# Nanobody mutations against ribosomal-protein-alanine N-acetyltransferase

The starting design is a 115-residue nanobody that sits across a helix and a neighbouring loop of its target, ribosomal-protein-alanine N-acetyltransferase from Bacillota.

Target: MRKSENSKLTQIICNACGRELKVEKEIIREGYFTADVRFGYFSRKDGMRHAFDLCEDCYDSWIGRFVIPVEEVPETELL

Starting nanobody: QVQLQESGGGLVQAGGSLRLSCAASGSISSIALMTWYRQAPGKQREWVATMSSKGRLHYASSVEGRFTLSRDNAKNTVYLQMNSLKPEDTAVYYCNLFDIFSSYWGQGTQVTVSS

Computed backbone of the complex, before any changes:
Amino acid sequence: MRKSENSKLTQIICNACGRELKVEKEIIREGYFTADVRFGYFSRKDGMRHAFDLCEDCYDSWIGRFVIPVEEVPETELL
Amino acid sequence: QVQLQESGGGLVQAGGSLRLSCAASGSISSIALMTWYRQAPGKQREWVATMSSKGRLHYASSVEGRFTLSRDNAKNTVYLQMNSLKPEDTAVYYCNLFDIFSSYWGQGTQVTVSS
Repeated sequence: MRKSENSKLTQIICNACGRELKVEKEIIREGYFTADVRFGYFSRKDGMRHAFDLCEDCYDSWIGRFVIPVEEVPETELL
Repeated sequence: QVQLQESGGGLVQAGGSLRLSCAASGSISSIALMTWYRQAPGKQREWVATMSSKGRLHYASSVEGRFTLSRDNAKNTVYLQMNSLKPEDTAVYYCNLFDIFSSYWGQGTQVTVSS
């Protein structure tokens, strides 16, 4: 969940645990996950947009329960 | 199945200290978070402090520098050391064990800070 003042980010709160994430000078200063989902014609939520934020700990808790693990690919691996 | 039991609440004068305990029993997930919340009468429950599964500590700005989390793994217990208590800290304090699919709550412990 996010709050802004004059189009400047002031607060981000994890939707799952309610913890406030660190924001300094409009920048989120820790790891986080953001979702922004627009539902289409075949959904019971057609015409709705859902958005939420997770702290990194809640994201890790979520994906740790996946039957099929997330794909992990290093971005800086030397080839 | 997990059960949580809070203890250590009570009546204290402003500027005093209390240590809350949250003892967990049962099988605890290695990815679970331990979080303290508080609720004053007529107010919404608010986040106080979190210990992540990796041992990272996070505090609400209203308590940072005054409250300290610690853990005793041998006793499956998390502590909240509350120093420099203010009347505004008066609330029922709840311990929560959370992994995004499972949430366990204690019954709460009353903290009352007199001026």

Numbering is sequential along each chain. The nanobody's CDR1 and CDR3 cover the target helix spanning Asp57 to Arg65, while its Tyr37, Trp47 and His58 meet the target loop from Cys17 to Glu20. All structures and binding changes here are computed, and none has been measured. Each variant mutates the current lead, initially the starting design, and is compared with it.

## I100R

CDR3's Ile100 packs against target Ala16 and Trp62. The I100R variant is predicted to bind less strongly. It has no reliable pose, plausibly because a charge suits this nonpolar patch poorly.

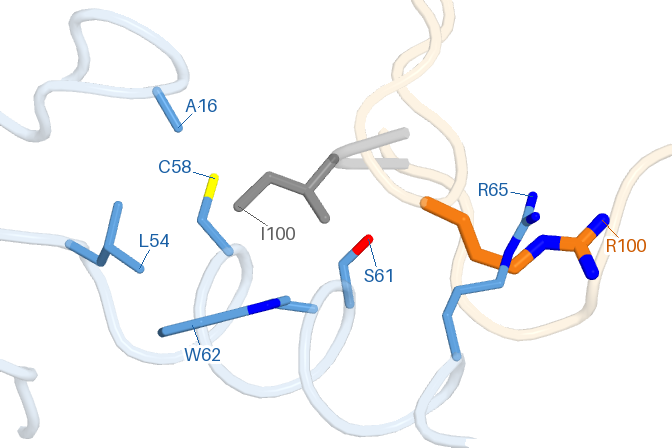
I100R (old side chain gray, new orange) is overlaid on the earlier pose near target Ala16 and Trp62 (blue). Only one of the repeated predictions is pictured each time, with dashes for its possible hydrogen bonds; the text goes by what most predictions agree on, which may be fewer bonds.

## I31G+T50F+S52D

Nanobody Ile31 touches target Ser61 and Gly64, Thr50 grazes target Arg19, and Ser52 rests on target Asp57. Together the mutations are predicted to weaken the interaction greatly. No convincing pose emerges; placing an acid beside target Asp57 is one possible cause.

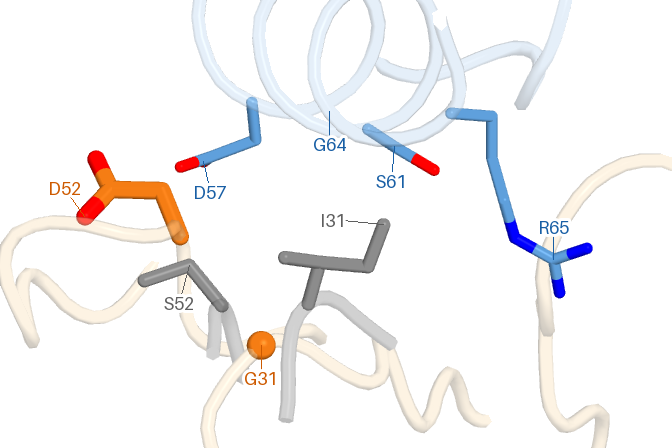
I31G and S52D are overlaid on the earlier pose with target Asp57, Ser61 and Gly64.

## H58L

CDR2's His58 packs against and hydrogen-bonds to target Arg19. The predicted affinity with H58L trails the current lead's by far. The pose becomes uncertain, perhaps because leucine's side chain cannot hydrogen-bond.

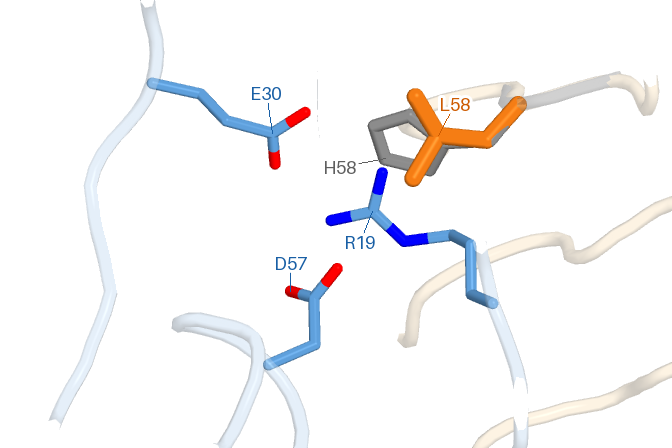
H58L is overlaid on the earlier pose beside target Arg19.

## L33M+I100F+S102D

Nanobody Leu33 touches target Asp57, Ile100 meets target Ala16 and Trp62, and Ser102 has no steady partner. The computed call is better, making this the current lead.

Met33 also reaches target Cys58, Phe100 adds target Leu54, Cys58 and Ser61, and Asp102 forms a salt bridge with target Arg65. The backbone of nanobody Ile31 gains a hydrogen bond to target Ser61. Fuller packing and charge pairing may both help, but credit cannot be divided.

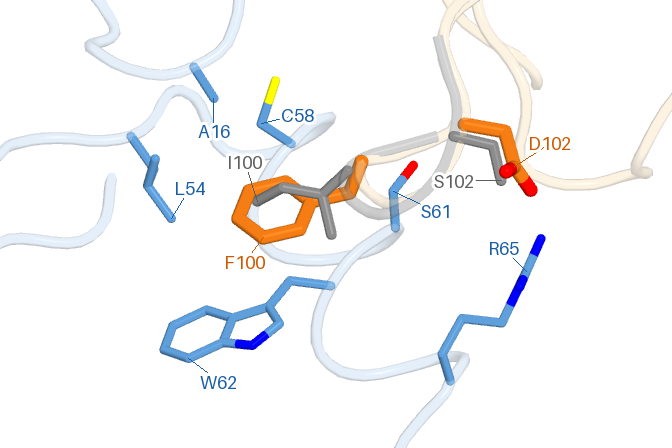
I100F and S102D appear with target Ala16, Leu54, Cys58, Trp62 and Arg65.

## F101Y

CDR3's Phe101 lies against target Trp62 and Arg65. F101Y is expected to strengthen binding and is carried forward. Tyrosine keeps both contacts and hydrogen-bonds to the backbone of target Trp62, so the added hydroxyl likely explains the gain.

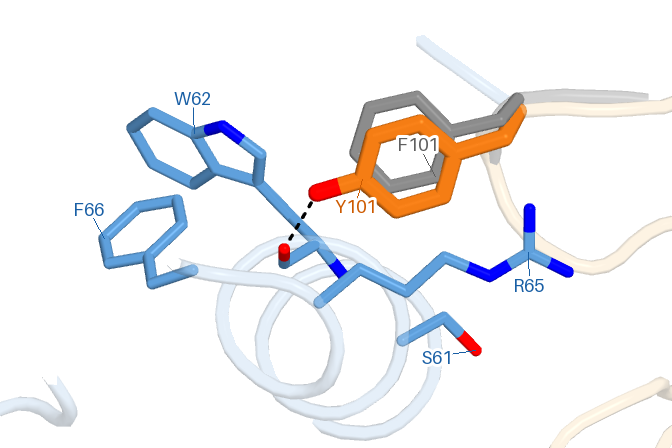
F101Y appears with target Trp62 and Arg65.

## T50V+S52R+R56G

In CDR2, Thr50 brushes target Arg19, Ser52 touches target Asp57, and Arg56 forms a salt bridge with that aspartate. This variant is predicted to bind far less strongly. It finds no dependable pose, possibly through crowding at nanobody position 52 or loss of the bridge.

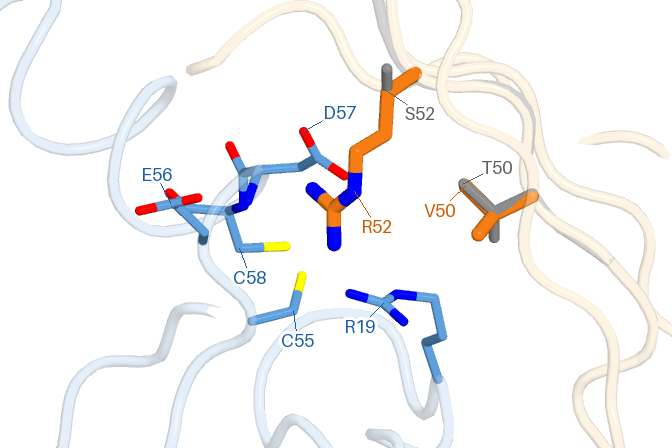
S52R and T50V are overlaid on the earlier pose with target Arg19 and Asp57.

## R56S+F100L+D102Y

Nanobody Arg56 and Asp102 pair with target Asp57 and Arg65 respectively, and Phe100 covers the patch around target Trp62. In the model, these mutations sharply weaken the interaction.

Ser56 loses contact, Tyr102 merely packs on target Arg65, and Leu100 misses target Leu54 and Ser61. A new salt bridge from nanobody Lys54 to target Asp60 apparently cannot compensate.

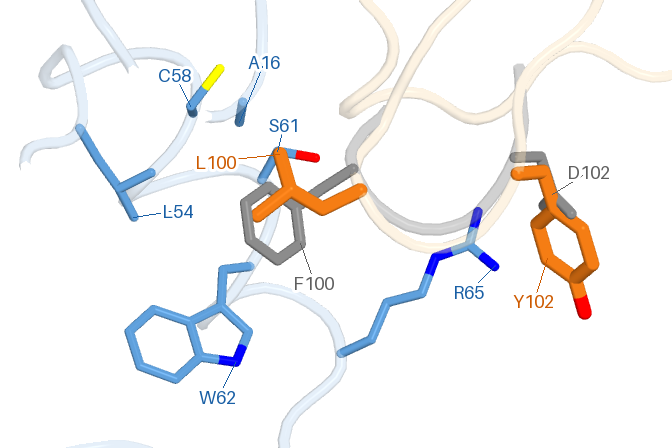
F100L and D102Y appear with target Leu54, Ser61, Trp62 and Arg65.

## Y101E

Nanobody Tyr101 packs on target Trp62 and Arg65 and bonds to the former's backbone. Expected affinity with Y101E falls well below the current lead's.

Glu101 forms a salt bridge with target Arg65 but leaves Trp62, and nanobody Asp102 loses its own bridge. The ring and hydroxyl seem worth more than another acid.

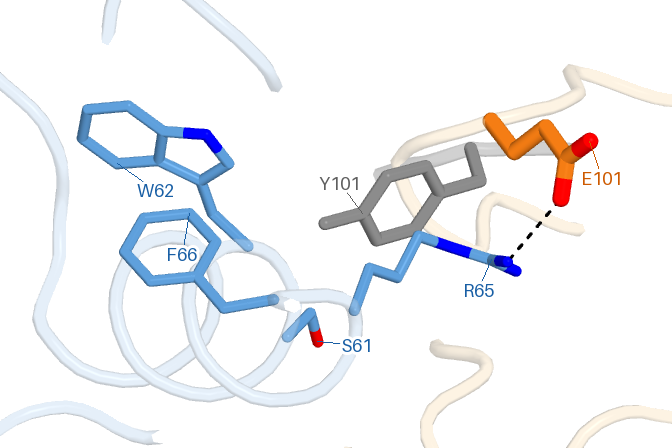
Y101E appears with target Trp62 and Arg65.

## R56N+F100L+Y101G

Nanobody Arg56 pairs with target Asp57, while Phe100 and Tyr101 both contact target Trp62. The predicted call is much worse.

The pose shifts, Asn56 has no steady partner, and Leu100 and Gly101 make backbone hydrogen bonds to target Ser61. Neither touches target Trp62, suggesting that the rings help seat CDR3.

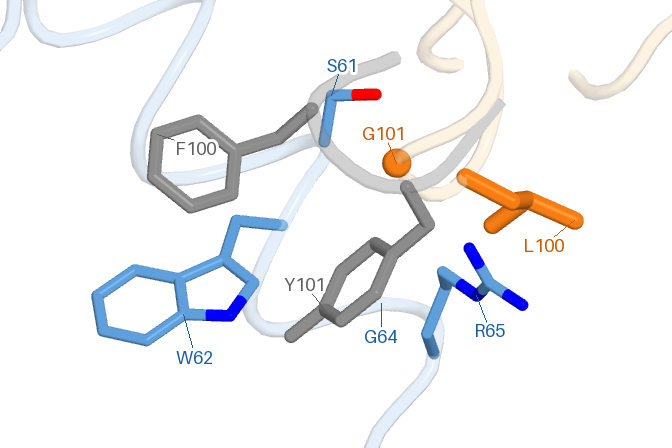
F100L and Y101G appear with target Ser61, Trp62 and Arg65, the old binder overlaid on the new pose.

## I31N+R56N+Y101D

Nanobody Ile31 contacts target Ser61, Arg56 pairs with target Asp57, and Tyr101 meets target Trp62 and Arg65. The combination is predicted to weaken binding substantially.

Asn31 still touches target Ser61 but lacks the backbone bond, and Asn56 only skims target Asp57. Asp101 pairs with target Arg65 and abandons Trp62, probably a poor trade again.

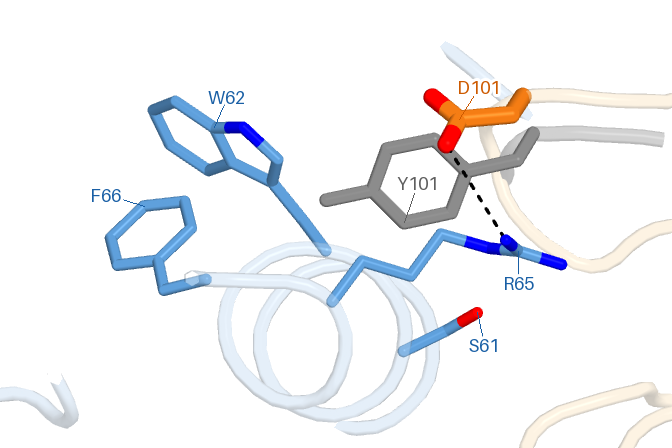
Y101D appears with target Trp62 and Arg65.

## M33L+F100I+Y101F

Nanobody Met33 and Phe100 both reach target Cys58, and Tyr101 bonds to the backbone of target Trp62. This variant is expected to bind much less strongly.

All those contacts disappear, as do position 100's contacts with target Leu54 and Ser61. Only S102D separates this sequence from the start, so that mutation alone seems unable to account for the current lead's advantage.

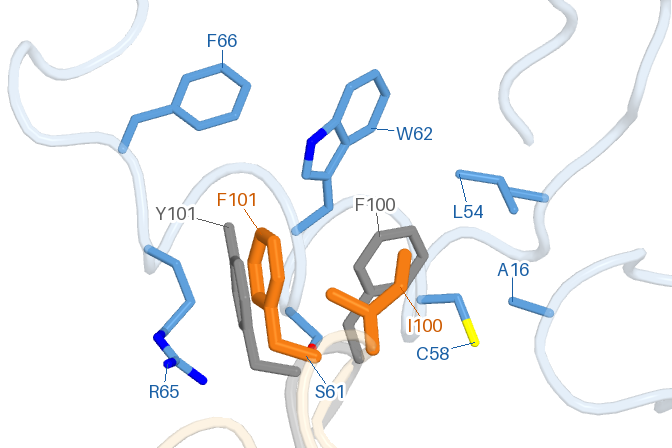
F100I and Y101F appear with target Leu54, Cys58, Ser61 and Trp62.

## S29I+M33I+F98Y

Nanobody Ser29 grazes target Arg65, Met33 touches target Asp57 and Cys58, and Phe98 packs on target Ala16 and Cys58. The mutations are computed to weaken the interaction considerably.

The replacements keep those contacts, though nanobody Phe100 loses target Cys58. So small a change does not readily explain the drop.

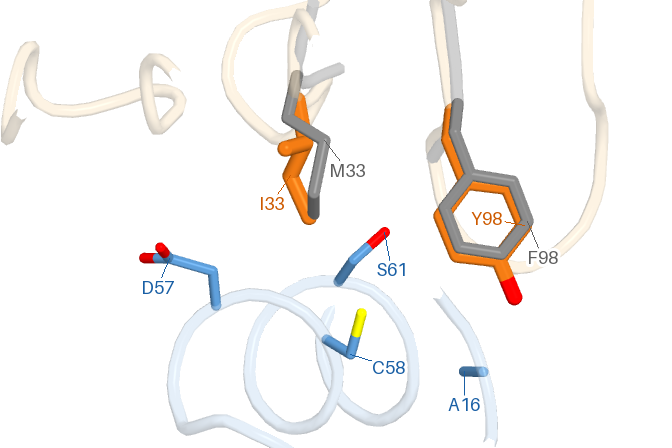
M33I and F98Y appear with target Ala16, Asp57 and Cys58.

## S52Y

CDR2's Ser52 sits against target Asp57. Modelled affinity with S52Y lags far behind the current lead's. As in the other variants enlarging this residue, no reliable pose results, which suggests limited room.

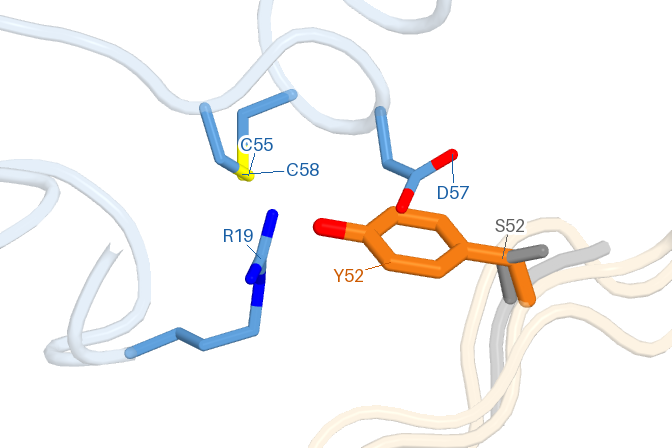
S52Y is overlaid on the earlier pose near target Asp57.

## F98H

CDR3's Phe98 packs on target Ala16 and Cys58. The computed call is better, and F98H joins the current lead.

His98 only brushes target Cys17, and the backbone hydrogen bond to target Ser61 passes from nanobody Ile31 to Phe100. A smaller ring may let CDR3 settle, but the contacts offer no clear explanation.

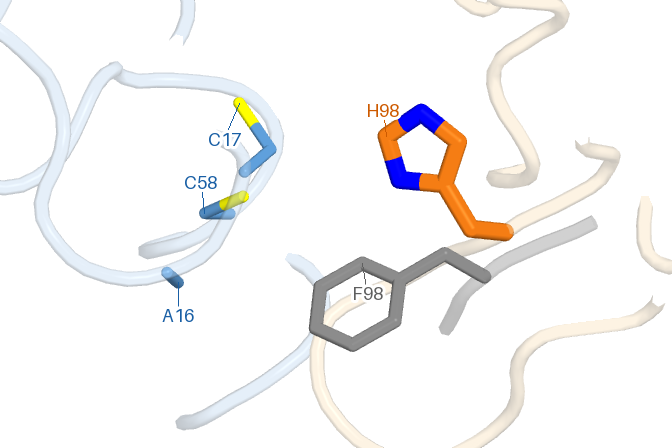
F98H appears with target Ala16, Cys17 and Cys58.

## L57P

CDR2's Leu57 has no steady contact with the target. L57P is expected to leave binding about as it is, and is not kept. Proline makes no steady contact either, consistent with a position outside the interface.

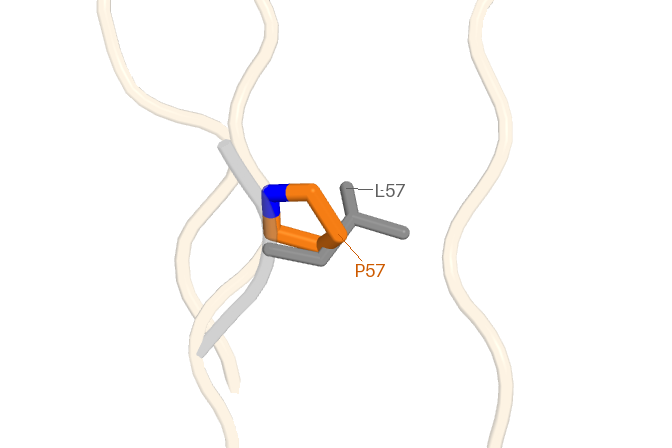
L57P appears with no target residue close enough to draw.

## I31L

CDR1's Ile31 rests on target Ser61. The I31L variant is predicted to bind about as strongly, so the current lead stands. Leucine makes the same contact, and the two similar side chains seem interchangeable here.

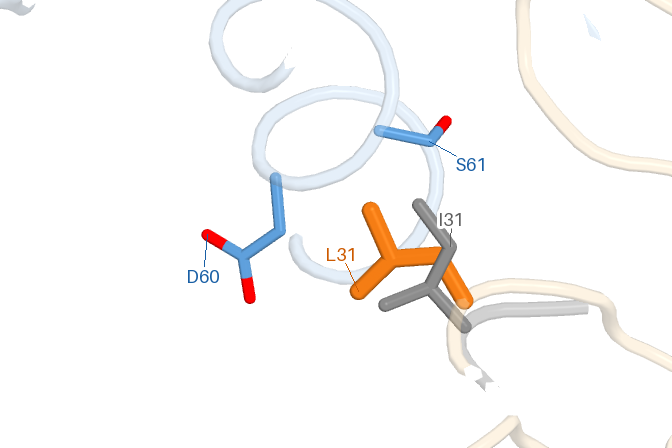
I31L appears with target Asp60 and Ser61.

## S53R+H98L+F100Q

Nanobody Ser53 hydrogen-bonds to target Asp57, His98 skims target Cys17, and Phe100 spans the patch around target Trp62. These mutations are predicted to weaken the interaction severely. No credible pose remains; a polar glutamine on that largely nonpolar patch may contribute.

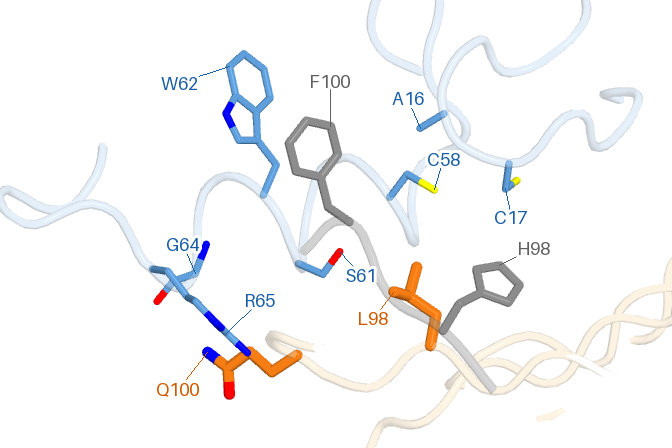
F100Q and H98L are overlaid on the earlier pose with target Ala16, Cys17 and Trp62.

## The final design and what the target wants

The best design overall is L33M+F98H+I100F+F101Y+S102D. It is predicted to bind far better than the start, with moderate confidence in the modelled interface.

Final nanobody: QVQLQESGGGLVQAGGSLRLSCAASGSISSIAMMTWYRQAPGKQREWVATMSSKGRLHYASSVEGRFTLSRDNAKNTVYLQMNSLKPEDTAVYYCNLHDFYDSYWGQGTQVTVSS

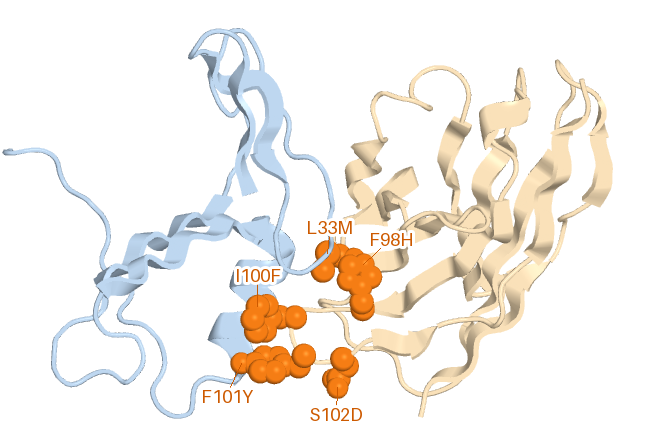
The final complex shows the target in pale blue, the nanobody in pale orange and the mutated side chains as orange spheres.

The predictions favor a CDR3 with tyrosine at 101, packing on target Trp62 and Arg65 while bonding to Trp62's backbone, and histidine over phenylalanine at 98. They also favor Phe100 on the target's Ala16, Leu54, Cys58 and Trp62 patch, Met33 reaching target Cys58, and Asp102 paired with target Arg65, though these three are supported as a group.

Elsewhere on the nanobody, they favor a small residue at 52, a hydrogen-bonding His58 against target Arg19, and isoleucine or leucine at 31. Framework Tyr37 and Trp47 hold the target loop but are untested.

Changes to avoid, by the same predictions, are arginine at 100, an acid in place of Tyr101, bulk at 52 and leucine at 58. Every variant replacing nanobody Arg56 also fares poorly, but always alongside other mutations, so its importance remains uncertain.